The target was a bacterial ABM domain-containing protein.

Target sequence: MPHILEMPCFKIKDGVSEADFLRAHEKFNREFMSKQKGYVSHSLIRNGAKWFDVAVWDSVASKQKAYIDIYKYDGIEEYMSFIDQEGTDDDIPLYTVVTTY

Starting minibinder sequence: MSEDEKKERRRMKFLLLKWLFRQFNRSLEEGNMSEEERKIFEEIQKAFDRYEEKEEAGDGEELEEFMEKIFELLEKLVELR

Predicted complex (target, then binder):
């Protein structure tokens, strides 16, 4: 089964410290994302004020399960508090990872 | 926790549920949706609509009950796939 990649685009809220956001993102990855069954990798990238949360999963099913479990993660409200909720994309494409070197 | 903080927390959780549902909606469009899946999808849509209608005047407990229902329906969709 090929791995899948997603990269939702978002902005952080006005007035938020980038250093504080980066610490929250690291905590989110350490406490939740990296522990999910089927987790492959997680990278945070940016272009100016746009941030992209790049996640690779071993299957669509693993990603869907993680998304249900994220709702029950105790730290999710803290993490979301840094993110501008009104700026999320309506459509987040899934990509097939053809190869990684 | 203040009432303003409680409202903000509910709003963030509601937005998370909407985002989660949007991700499942895309996945369902990639394959044929069973009749059972279609019914659950429609129930989720109705629950979101009802939540938004009541949000300004709604009892916080009532709004939490709607979110619990939406989450349970999302879990059911995951289990069917």
């Amino acid at each position: 089964m090929p791995h899948i990649l997603e990269m939702p685009c978002f902005k952080i809220k006005d007035g938020v410290s980038e250093a504080d956001f980066l610490r929250a993102h690291e905590k989110f990855n350490r406490e939740f994302m990296s522990k999910q069954k089927g987790y492959v990798s997680h990278s945070l990238i940016r272009n100016g004020a746009k941030w992209f949360d790049v996640a690779v999963w071993d299957s669509v099913a693993s990603k869907q399960k993680a998304y249900i479990d994220i709702y029950k993660y105790d730290g999710i409200e803290e993490y979301m508090s840094f993110i501008d909720q009104e700026g999320t994309d309506d459509d987040i494409p899934l990509y097939t990872v053809v190869t990684t070197y | 926790m203040s009432e303003d903080e409680k409202k903000e927390r509910r709003r963030m959780k509601f937005l998370l549920l909407k985002w989660l549902f949007r991700q499942f909606n895309r996945s369902l469009e990639e394959g044929n949706m069973s009749e059972e899946e279609r019914k659950i999808f429609e129930e989720i849509q109705k629950a979101f609509d009802r939540y938004e209608e009541k949000e300004e005047a709604g009892d916080g407990e009532e709004l939490e009950e709607f979110m619990e229902k939406i989450f349970e329906l999302l879990e059911k969709l995951v289990e069917l796939r």

No binding measurements enter this account; every structure and every effect is a prediction.

The first variant carried Leu17→Tyr, and the predicted call was reduced binding. Leu17, in the binder's first helix, lay against target Tyr71. Tyrosine kept that contact and added a hydrogen bond involving the backbone, but binder Leu16 and Trp19 lost their contacts with target Tyr71 and Tyr67, respectively. The larger ring may have unsettled its neighbours.

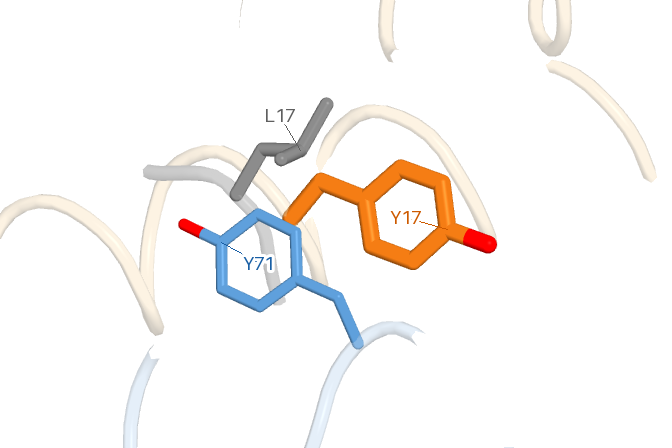
Leu17→Tyr beside target Tyr71, with the old side chain in gray, the new in orange and target residues in blue. Here and below, any dashes link polar atoms that lie close in one sampled model; the description keeps to bonds found in a majority of the models.

The adjacent mutation Leu16→Ile tended to leave predicted binding alone. Leucine touched target Tyr71, Ile76 and Met80, whereas isoleucine kept the first two and exchanged Met80 for Glu77. This largely hydrophobic patch apparently accepted either shape.

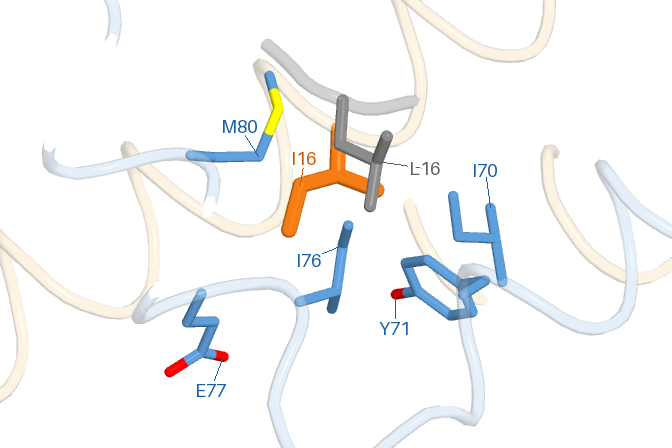
Leu16→Ile with target Tyr71, Ile76, Glu77 and Met80.

With Arg22→Ser and Phe24→Trp, both in the first helix, the binder was expected to bind less strongly. Serine replaced a salt bridge to Asp90, in a target loop, with a hydrogen bond to its backbone. Tryptophan retained phenylalanine's contact with target Gln64 but not with Ile68. Either loss could have been responsible.

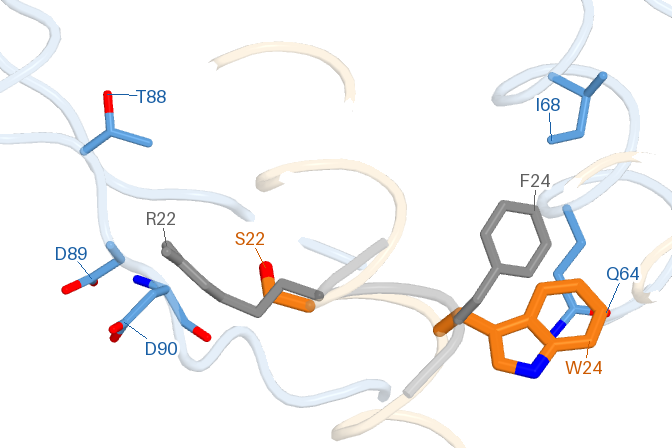
Arg22→Ser and Phe24→Trp with target Gln64, Ile68 and Asp90.

Against the working design, still the starting sequence, Leu20→Gly with Glu65→Arg likely won on predicted binding. Leu20 had rested on target Tyr67, while glycine only grazed Tyr67 and Ile68. Position 65, in the third helix, made no lasting target contact with either side chain. Binder Gln23 gained hydrogen bonds to target Lys63 and Gln64, and binder Glu68 a salt bridge to target Lys72. Removing the leucine may have let the helices settle closer, although neither mutation was tested alone. Both were carried forward.

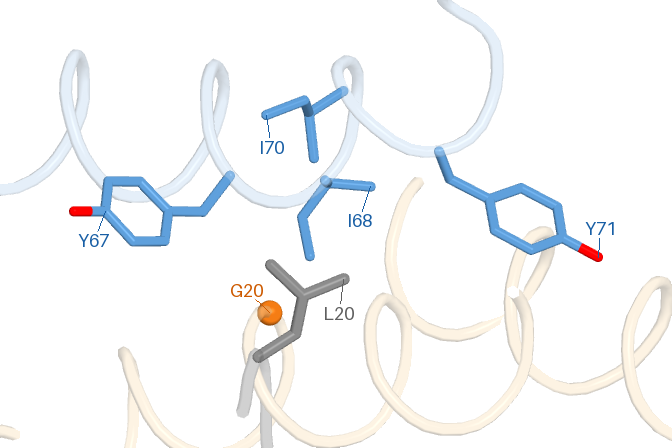
Leu20→Gly with target Tyr67, Ile68, Ile70 and Tyr71.

Leu17→Met was annotated as strongly affinity-reducing in the prediction. Where leucine had met target Tyr71, the methionine variant could not be placed reliably on the target. Methionine is also hydrophobic, so leucine's compact, branched shape may have mattered.

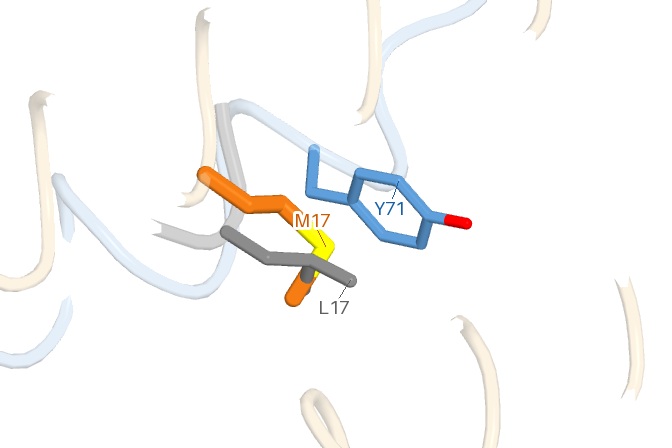
Leu17→Met beside target Tyr71.

For Arg26→Lys with Arg81→Met, the predicted call was essentially no effect on binding. Position 26, in the first helix, stayed marginal, brushing target Leu94 before and Asp91 after. At the binder's C-terminus, methionine gave up arginine's hydrogen bond to target Gln64 but lay against Val60, Ala61 and Gln64. The added packing may have offset the lost polar contact.

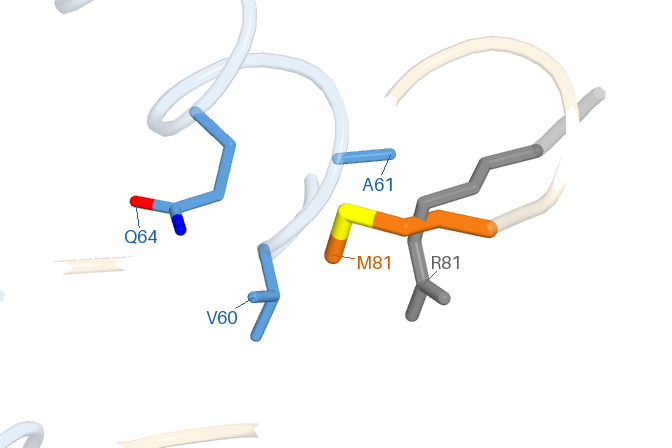
Arg81→Met with target Val60, Ala61 and Gln64.

Met12→Lys with Gln23→Asn, both in the first helix, tended to worsen predicted binding. Met12 had covered target Glu77 and Met80; lysine lost both and sat near the like charge of target Lys13. The shorter asparagine still reached target Lys63 and Tyr67 but lost glutamine's contacts with Gln64. Repulsion and reduced reach were both plausible causes.

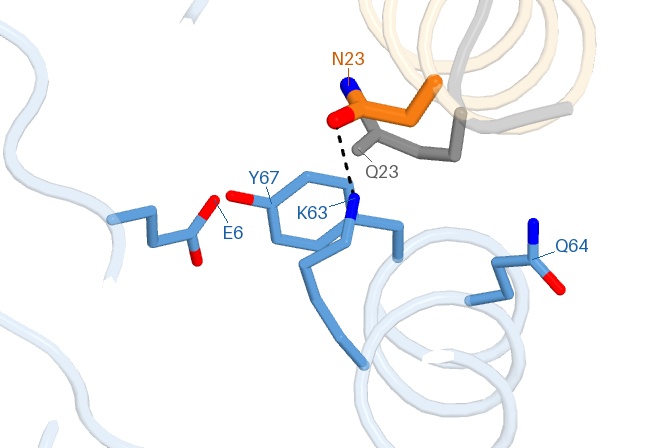
Gln23→Asn with target Lys63, Gln64 and Tyr67.

Given Phe24→Gly and Arg81→Lys, the binder was expected to bind far less strongly. Phe24 had lain across target Gln64 and Ile68, and Arg81 had hydrogen-bonded to Gln64. No dependable complex emerged for the variant. Loss of the aromatic ring was a plausible cause, but its effect was not isolated.

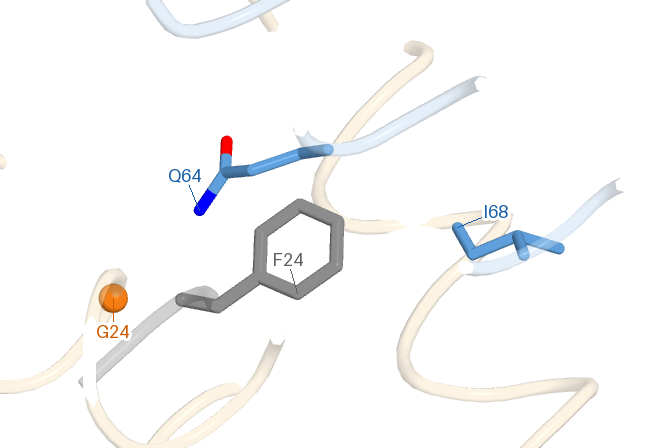
Phe24→Gly with target Gln64 and Ile68.

Set against the working design, Ser27→Asp came out ahead on predicted binding. Both side chains hydrogen-bonded from the first helix to target Gln64, and binder Val78 now touched that residue too. A carboxylate may have been a better acceptor for the glutamine amide than a hydroxyl was. Asp27 joined the working design.

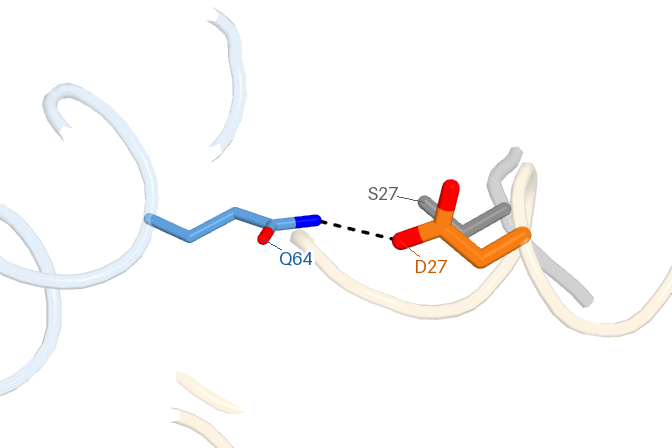
Ser27→Asp beside target Gln64.

The computed annotation for Arg22→Lys was affinity-neutral. Arginine had paired with target Asp90, and lysine formed a salt bridge with Asp89 instead. The acidic loop seemed to offer alternative partners to a long, positively charged side chain.

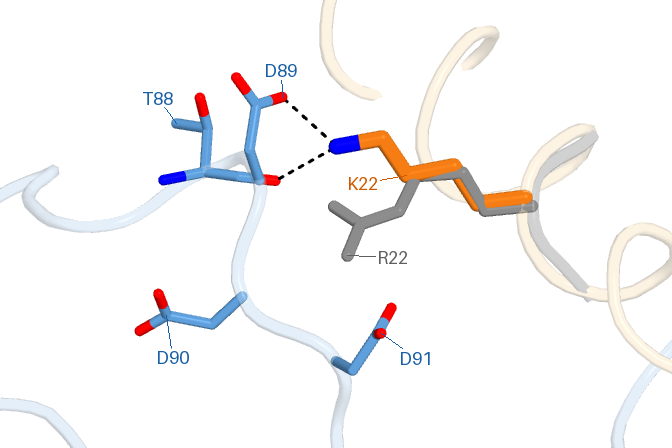
Arg22→Lys with target Thr88, Asp89, Asp90 and Asp91.

The variant combining Met12→His and Gly20→Val drew a prediction of reduced binding. Histidine kept methionine's contacts with target Glu77 and Met80, hydrogen-bonded to Glu77 and reached Gln85. Valine pressed against target Tyr67 and Ile68, which glycine had scarcely met. However, the salt bridges from binder Arg9 to target Glu77 and from binder Glu68 to target Lys72 disappeared. The local gains may have come at the expense of the wider fit.

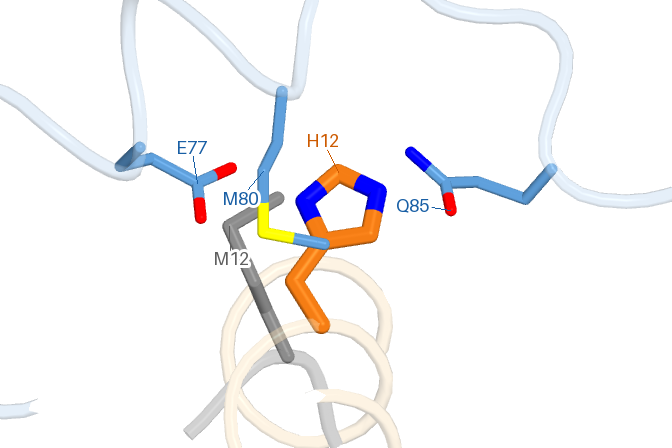
Met12→His with target Glu77, Met80 and Gln85.

Glu30→Gln tended to leave computed binding where it was. Neither side chain at this first-helix position engaged the target consistently, which probably explained why removing the charge mattered little. The working design was unchanged.

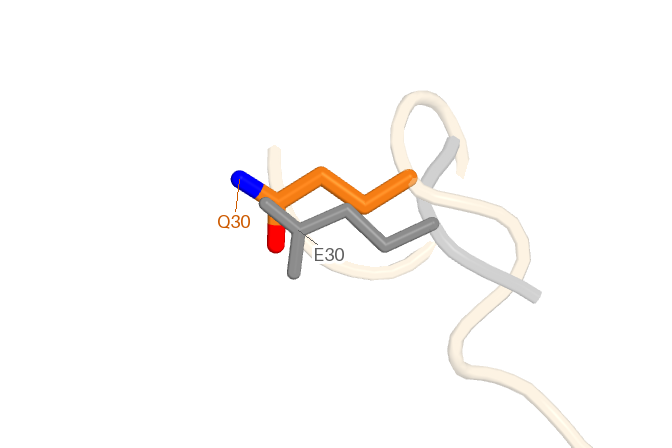
Glu30→Gln, with no target residue close enough to be drawn.

With Met12→Ala and Leu17→Ala, the binder was predicted to bind much less strongly. Ala12 still touched target Met80 but no longer Glu77, and Ala17 fell short of target Tyr71. Binder Phe24 also lost target Ile68. Trimming two hydrophobic side chains presumably left the first helix poorly supported.

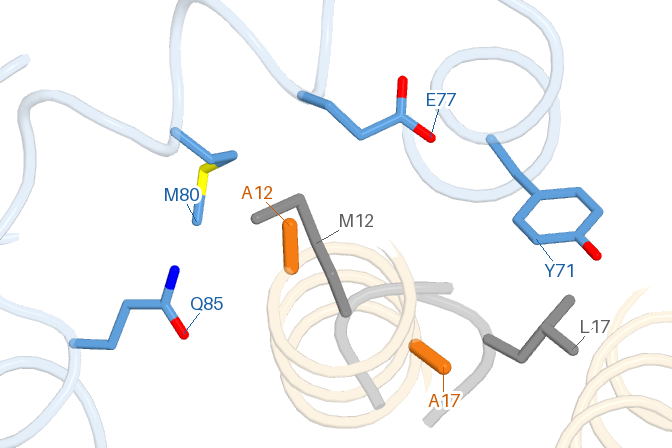
Met12→Ala and Leu17→Ala with target Tyr71, Glu77, Met80 and Gln85.

Compared with the working design, Leu17→Asp with Arg81→His lost heavily on predicted binding. Leu17 had contacted target Tyr71 and Arg81 had hydrogen-bonded to target Gln64, but the variant's position on the target was too uncertain to assign contacts. A charge at hydrophobic position 17 was the likelier culprit, though histidine may have contributed.

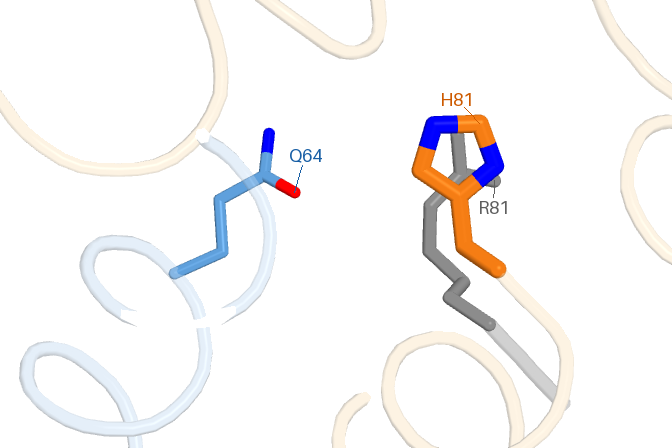
Arg81→His beside target Gln64.

Leu17→Ala alone was annotated as affinity-reducing in the model. The contact with target Tyr71 vanished, and binder Phe24 and Phe71 both lost target Ile68, suggesting that leucine helped seat the surrounding interface. The decline was smaller than with both alanines, implying that Met12 also contributed.

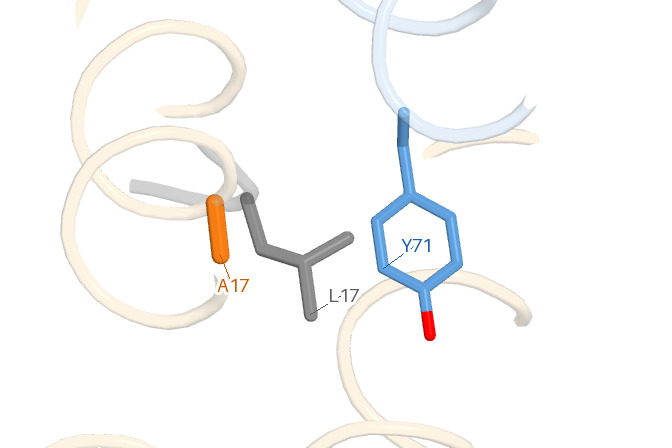
Leu17→Ala beside target Tyr71.

For Trp19→Lys with Phe24→Gln, the predicted call was sharply reduced binding. These first-helix rings had lain against the target, Trp19 at Tyr67 and Phe24 at Gln64 and Ile68. Without them, no trustworthy binding geometry was found. Every variant replacing Phe24 had fared worse, which pointed to that ring, although each had carried a second mutation.

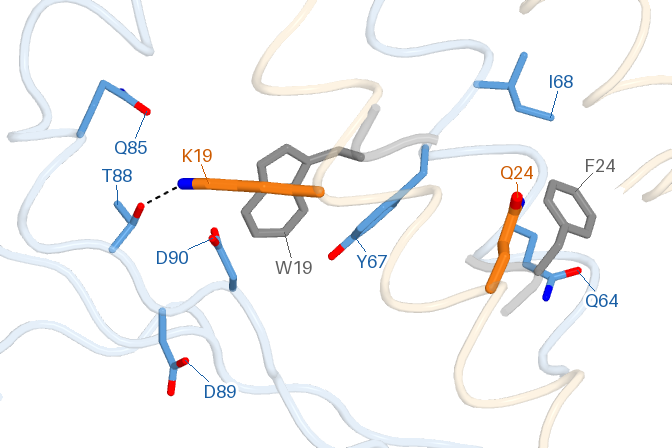
Trp19→Lys and Phe24→Gln with target Gln64, Tyr67, Ile68 and Gln85.

Gly20→Phe with Arg22→Lys tended to worsen predicted binding greatly. Phenylalanine made fuller contact with target Tyr67 than glycine had, but binder Gln23 lost its hold on target Gln64. Lys22 merely skirted target Asp90 and Asp91, without arginine's salt bridge. Because Arg22→Lys alone had been neutral, the bulk at position 20 probably caused the decline, consistent with the leucine and valine variants.

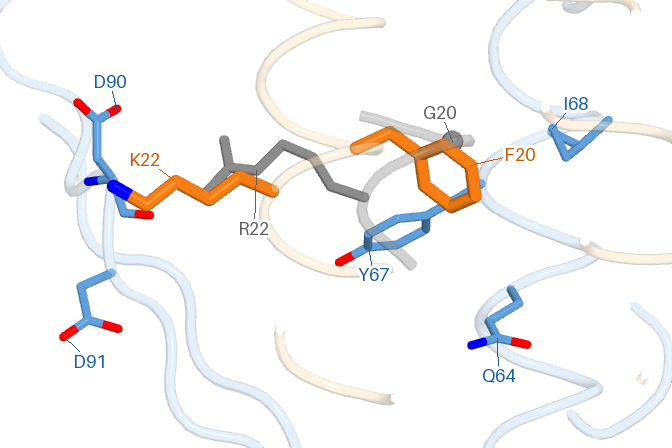
Gly20→Phe and Arg22→Lys with target Gln64, Tyr67, Ile68 and Asp90.

With Trp19→Arg and Glu30→Gln, the binder was expected to bind more strongly. Arginine exchanged tryptophan's contact with target Tyr67 for hydrogen bonds to target Gln85 and Thr88, while position 30 remained unengaged. Binder Phe24 lost target Ile68 but kept Gln64. Since Glu30→Gln alone had been neutral, the gain probably came from arginine, whose long side chain could donate several hydrogen bonds at this polar edge. Both mutations were retained.

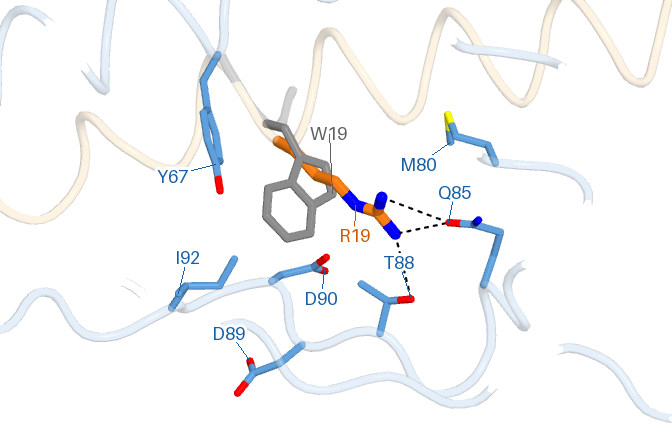
Trp19→Arg with target Tyr67, Gln85, Thr88 and Asp90.

This variant was the best overall, carrying Trp19→Arg, Leu20→Gly, Ser27→Asp, Glu30→Gln and Glu65→Arg. Its interface was modelled with confidence, and its predicted binding was far better than that of the starting design.

Final sequence: MSEDEKKERRRMKFLLLKRGFRQFNRDLEQGNMSEEERKIFEEIQKAFDRYEEKEEAGDGEELERFMEKIFELLEKLVELR

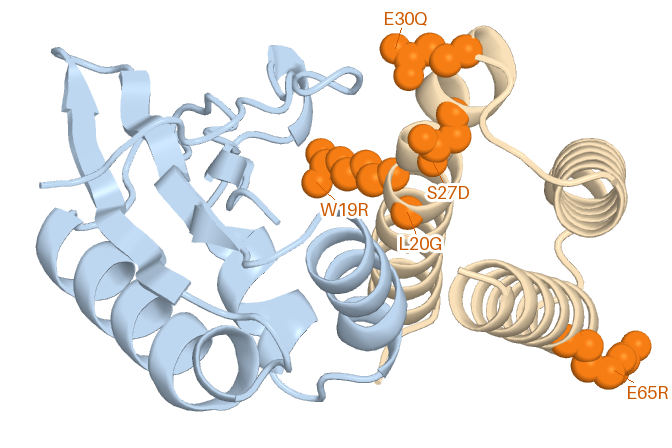
The final complex, with the target in pale blue, the binder in pale orange and side chains that differ from the start as orange spheres.

Taken together, the predictions favored a first helix with a hydrophobic face: leucine at 17 against target Tyr71, leucine or isoleucine at 16 against Ile76, methionine at 12 over Glu77 and Met80, and probably phenylalanine at 24 beside Gln64. Glycine at 20 appeared to leave useful room near target Tyr67 and Ile68. From the third helix, binder Phe71, Leu74 and Val78 covered target Ile68 and binder Glu68 paired with target Lys72, although these positions were never varied.

Around that face, the predictions favored polar side chains with enough reach: arginine at 19 for target Gln85 and Thr88, arginine or lysine at 22 for the acidic loop, glutamine at 23 for Lys63 and Gln64, and aspartate at 27 for Gln64. They argued against replacing Leu17 and, less certainly because the mutations came in pairs, against adding bulk at 20, replacing Phe24, or shortening or charging position 12.